The target is a DUF4251 domain-containing protein from Dysgonomonas.

Target sequence: MRTTLAILFVVLLLQNVSSQSKQQSTINNKNTNHLQYTMEGKSFNIKDSMTIDITVSITSPSIIYNFCSQKKNTQIQFKWEKMDQTEDIGTFKILNGYFIDMDKNIKNKKVSGKVIIKKINYKSHITRIIAVEGLYEINIKMPDKTQKTINGNFFYEGEYTISL

Starting minibinder sequence: MDEKLFELFEEYMDELKKDGFTPIDRKTLEEAFEEIRKNDIPARLYPLESNDEREVLVELSLDDDGNPGIKIHFGRKN

All structures and binding effects described here are computed predictions, not experimental measurements.

## Mutant 1

With the starting binder as the reference, what do Asp19→Glu and Arg54→Leu do?

The mutant ranks lower. In the reference, these binder loop residues both touch the target: Asp19 hydrogen-bonds to His125, and Arg54 packs against Thr127 and Arg128. Glutamate lengthens the acid, while leucine replaces a long, charged side chain with a hydrophobic one. The mutant has no reliable placement on the target, so neither can be singled out.

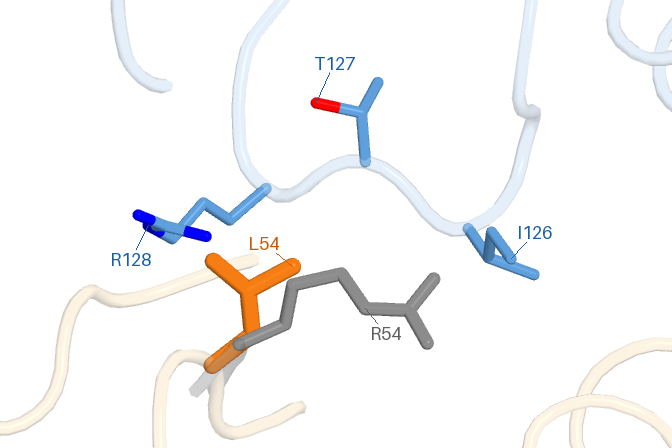
Arg54→Leu overlaid on the reference pose near target Ile126, Thr127 and Arg128, with the old side chain gray, the new one orange and the target's residues blue. Throughout, dashed lines are the polar contacts of just the one model drawn; only those that persist from model to model count as bonds in the text.

## Mutant 2

How does the binder fare with Glu11→Lys and Arg54→Ile?

It is predicted to bind more weakly. Position 11, in the first helix, has no lasting target contact with either charge. The binder sits differently, with Ile54 against target Ser21 instead of Thr127 and Arg128, which suggests that the pair makes the original arrangement less secure.

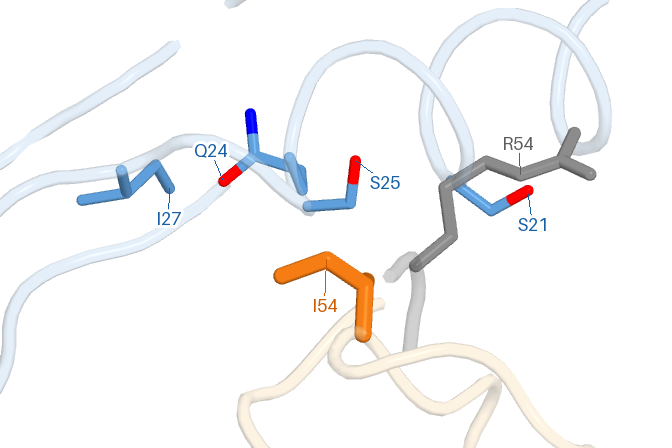
Arg54→Ile near target Ser21, Gln24, Ser25 and Ile27, with the earlier binder overlaid on the mutant's pose.

## Mutant 3

What happens when Asp19→Glu is paired with Ala43→Ile?

The predicted effect is strongly negative, and no dependable pose emerges. Glutamate may overreach the hydrogen bond that Asp19 makes to target His125, a possibility that also fits mutant 1. Ala43 lies in a binder loop without steady target contact, but the bulkier isoleucine could disturb the fold.

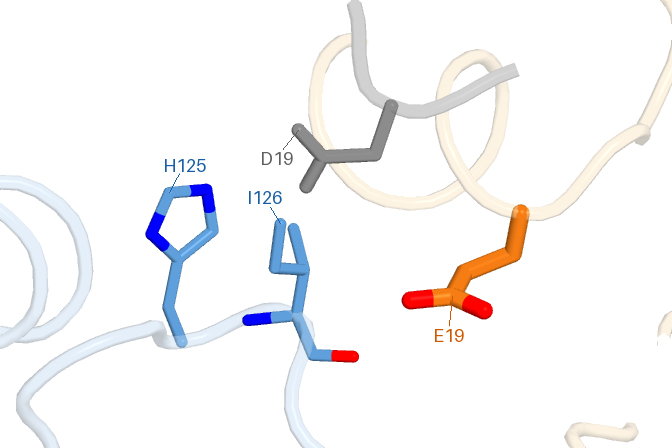
Asp19→Glu overlaid on the reference pose beside target His125 and Ile126.

## Mutant 4

What is the effect of Phe74→Trp with Gly75→Trp in the binder's third strand?

The pair is computed to be highly unfavorable. Phe74 makes a backbone hydrogen bond with target Tyr160 and packs against Tyr160 and Ile162, while Gly75 only grazes Glu159. The mutant cannot be placed with confidence, perhaps because adjacent indole rings crowd the place where binder and target strands meet.

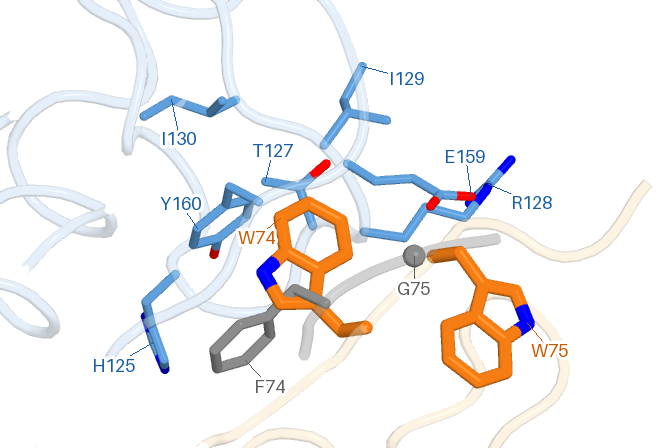
Phe74→Trp and Gly75→Trp overlaid on the reference pose among target residues including Arg128, Glu159 and Tyr160.

## Mutant 5

How do Glu15→Val and Arg76→Pro compare with the reference?

Together they rank far lower, leaving the pose uncertain. The original contacts are too light to explain this: binder Glu15 brushes target His125, and Arg76 brushes Ile129 and Glu159. Proline lacks a backbone NH and may distort the end of the third strand, though valine could also contribute.

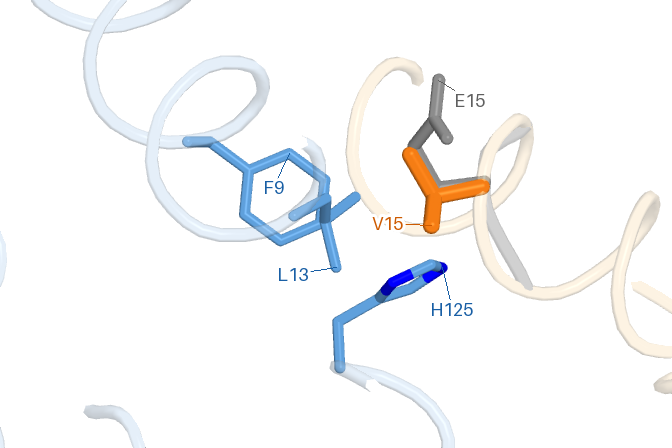
Glu15→Val overlaid on the reference pose near target Phe9, Leu13 and His125.

## Mutant 6

What follows from Asp2→Ser and Arg76→Lys?

The combination is predicted to be neutral, so the reference stays. Ser2, near the binder's N-terminus, skims target Ile58 just as aspartate does. Lys76 keeps arginine's positive charge and its faint contact with Ile129 and Glu159. These peripheral positions seem to tolerate modest polar substitutions.

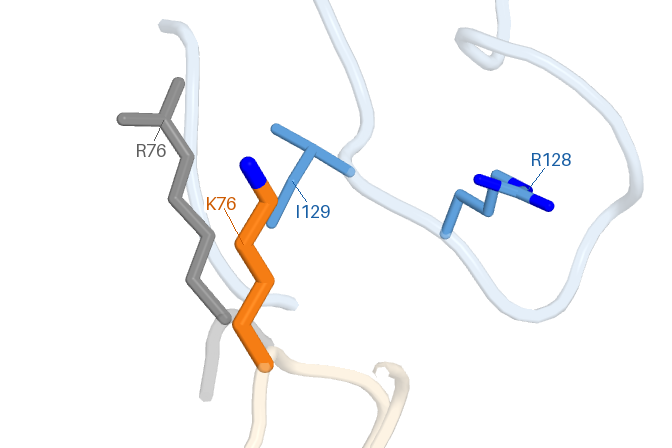
Arg76→Lys beside target Arg128 and Ile129.

## Mutant 7

What do Glu11→Thr and Tyr12→Leu in the first helix do?

Predicted binding is weaker, and the binder's position becomes doubtful. Glu11 has no regular partner on the target, but Tyr12 rests on Ile162 and Leu164. Leucine may cover that hydrophobic surface less well than a ring does, and the β-branched threonine may also weaken the helix.

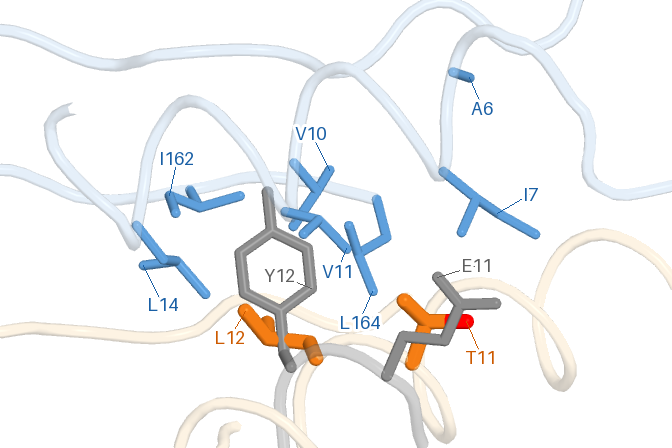
Tyr12→Leu and Glu11→Thr with target residues including Val10, Leu14, Ile162 and Leu164.

## Mutant 8

Where does a binder with Glu11→Ala and Lys71→Arg rank?

It ranks below the reference. Lys71, in the third strand, lies against target Thr161 and Ser163. Arginine keeps the charge, but its broad guanidinium group may fit less well over these small polar residues. With no trustworthy pose, an indirect effect from the noncontacting position 11 remains possible.

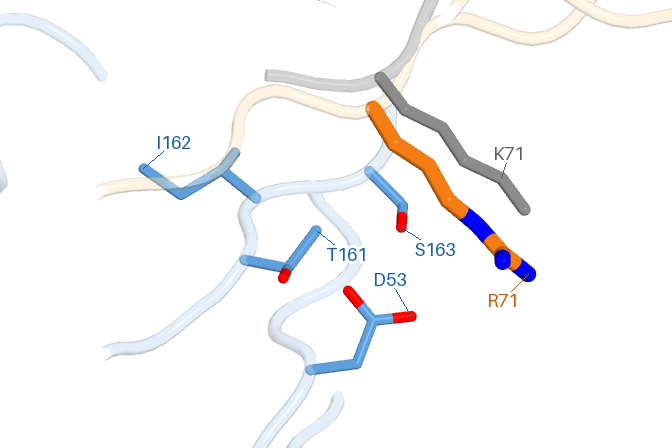
Lys71→Arg near target Asp53, Thr161, Ile162 and Ser163.

## Mutant 9

How does the binder respond to Glu53→Tyr and Phe74→Ser?

The pair is predicted to be strongly deleterious, and no convincing complex results. Glu53 is a loop residue without steady target contact. Serine could still make the backbone bond to target Tyr160, but cannot replace the ring's packing on Tyr160 and Ile162. Together with mutant 4, this suggests that position 74 needs a closely fitting side chain.

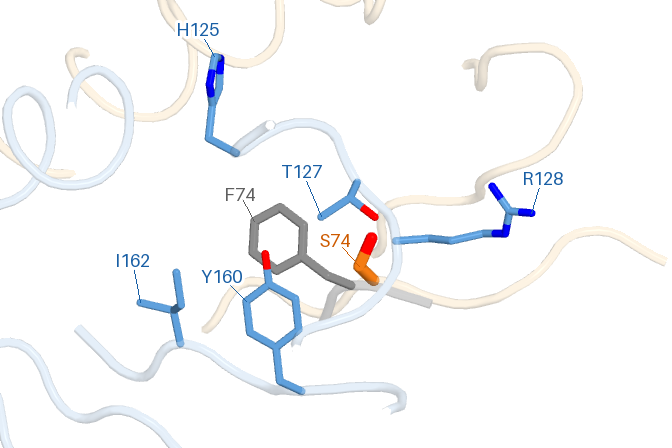
Phe74→Ser overlaid on the reference pose near target Arg128, Tyr160 and Ile162.

## Mutant 10

What is the effect of Asp19→Leu with Arg54→Pro?

This mutant is predicted to bind more tightly and becomes the reference. Leu19 gives up the hydrogen bond to target His125 and packs against Arg128, whose long aliphatic stem suits a hydrophobic neighbor. Pro54 makes no steady target contact. Elsewhere, binder Glu15 now packs on His125 and hydrogen-bonds to its backbone, and binder Glu55 forms a salt bridge with Arg128.

The original contacts of Asp19 and Arg54 therefore appear replaceable. Proline may stiffen its loop and remove a positive charge near Arg128, but the gain belongs to the pair.

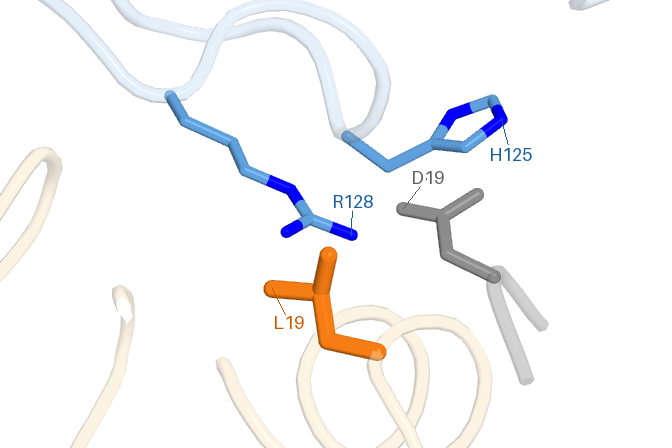
Asp19→Leu near target His125 and Arg128, with the earlier binder overlaid on the mutant's pose.

## Mutant 11

Added to this new reference, what do Leu8→Asp and Ile70→Leu do?

The predicted effect is sharply negative, with no reliable pose. Binder Leu8 packs from the first helix onto target Val56 and Ile58, where a charge would probably be costly to bury. Ile70 packs on Leu164 and shares a backbone hydrogen bond with it, so the altered branching of leucine may matter too.

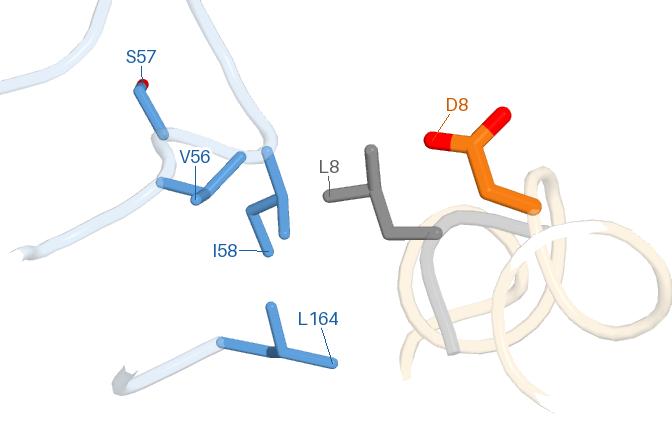
Leu8→Asp overlaid on the reference pose near target Val56, Ser57, Ile58 and Leu164.

## Mutant 12

How do Tyr12→Phe and Phe74→Leu fare?

The mutant ranks much lower and lacks a well-defined placement. Binder Tyr12, which packs on target Ile162 and Leu164, loses only its hydroxyl. Position 74 loses the ring that lies against Tyr160 and Ile162. Hydrophobicity alone seems insufficient here, although the two substitutions cannot be separated.

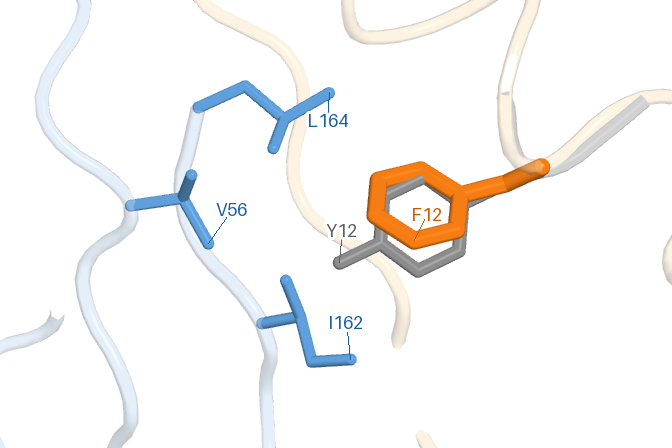
Tyr12→Phe overlaid on the reference pose near target Val56, Ile162 and Leu164.

## Mutant 13

What happens with Met13→Leu and Leu16→Asp?

The pair is computed to be highly favorable, and this mutant becomes the reference. Neither position, in the first helix and the following loop, touches the target steadily before or after. Other contacts change instead: binder Tyr12 gains packing on target Val56, Ser50 hydrogen-bonds to Arg128, and Phe74 packs against Arg128. Binder Glu15 loses its contacts with His125, and Glu55 its salt bridge.

The effect is presumably indirect. Leucine suits a helix and aspartate often suits a turn, so the pair may reshape this segment and reseat the binder.

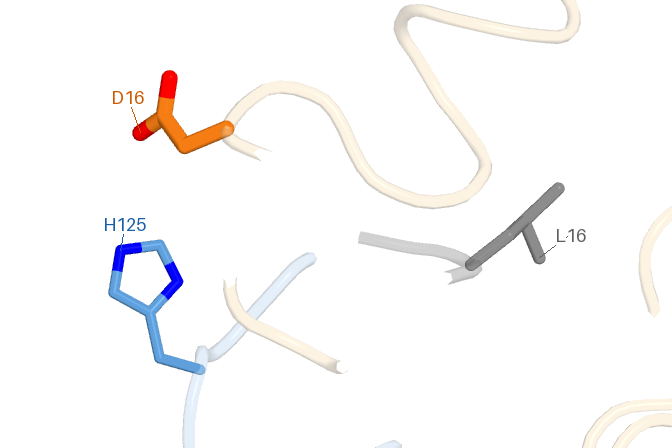
Leu16→Asp near target His125, with the earlier binder overlaid on the mutant's pose.

## Mutant 14

How does the new reference respond to Glu49→His and Asp65→Glu?

Predicted binding becomes much weaker. Both are binder loop positions without steady target contact in either form, yet the pose shifts. Binder Leu8 leaves target Ile58, Tyr12 leaves Lys123, and Lys71 leaves Ser163. Altered loop geometry could be responsible, but the contacts do not reveal the cause.

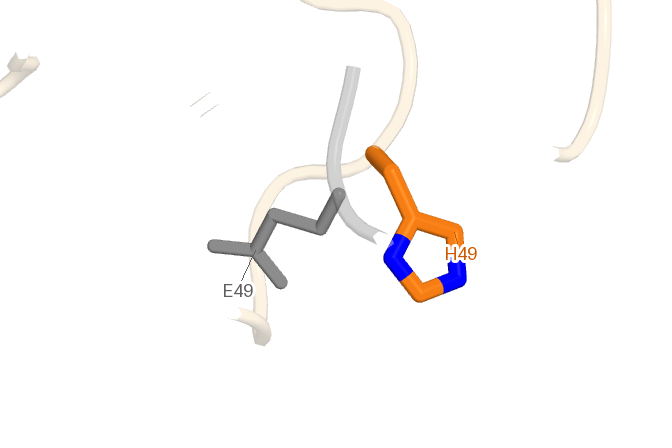
Glu49→His, with the earlier binder overlaid on the mutant's pose and no target residue close enough to draw.

## Mutant 15

What do Leu8→Lys and Gly20→Ala do?

They are predicted to be severely deleterious, and the binder has no credible pose. Leu8 sits against target Val56, Ile58 and Leu164. Considered alongside mutant 11, the result suggests that this hydrophobic patch disfavors either charge. Gly20 has no steady target contact, though alanine could restrict its loop.

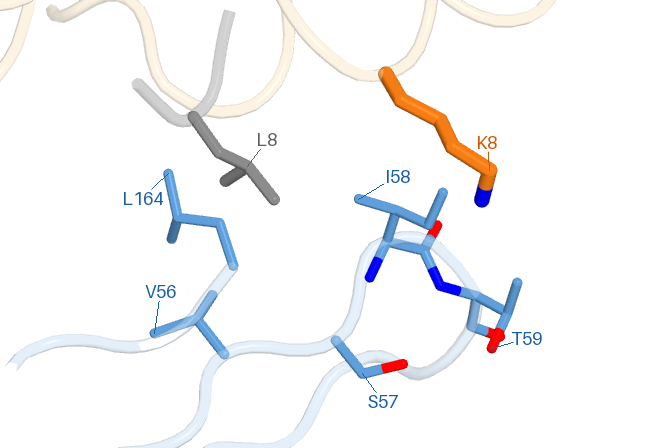
Leu8→Lys overlaid on the reference pose near target Val56, Ile58, Thr59 and Leu164.

## What the predictions favor

The best design is mutant 13, which carries Met13→Leu, Leu16→Asp, Asp19→Leu and Arg54→Pro. It ranks far above the starting binder, and its interface is predicted with confidence.

Final sequence: MDEKLFELFEEYLDEDKKLGFTPIDRKTLEEAFEEIRKNDIPARLYPLESNDEPEVLVELSLDDDGNPGIKIHFGRKN

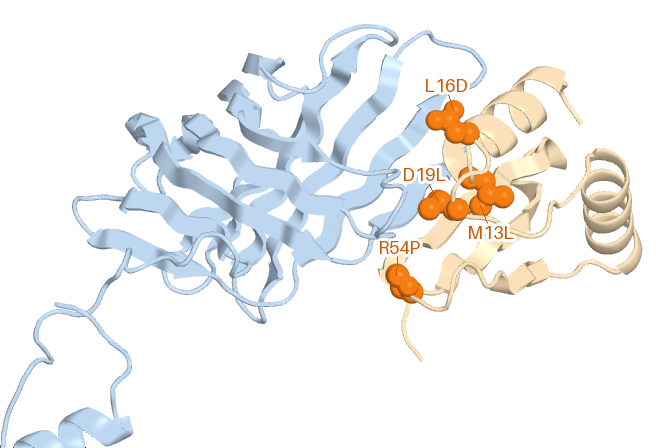
The whole final complex, with the target pale blue, the binder pale orange and side chains that differ from the start as orange spheres.

The predictions favor a binder strand paired with the target's C-terminal strand. Binder Ile70, Ile72 and Phe74 make backbone hydrogen bonds with target Leu164, Ile162 and Tyr160, respectively. Between them, the polar Lys71 lies over Thr161 and Ser163, and His73 hydrogen-bonds to Thr161. Phenylalanine appears best at position 74, where mutants carrying tryptophan, serine or leucine all rank far lower.

The first helix should offer leucines at positions 5 and 8 to the target's patch of Val56, Ile58 and Leu164, and tyrosine at position 12 to Val56, Lys123 and Ile162.

The target's basic loop takes mixed chemistry. In the final design, binder Glu15 forms a salt bridge with Lys123, while Lys18 and Leu19 pack on His125. Target Arg128 packs against binder Phe21, Pro54 and Phe74, and hydrogen-bonds with Ser50 and the backbone of Gly75.

Because every substitution comes paired with another, individual preferences remain inferences. The predictions argue against a charge at position 8, glutamate at 19, replacing Tyr12 or Phe74, and bulk or proline at the end of the third strand. They also caution against treating noncontacting positions as free to change, since substitutions there can move predicted binding strongly in either direction.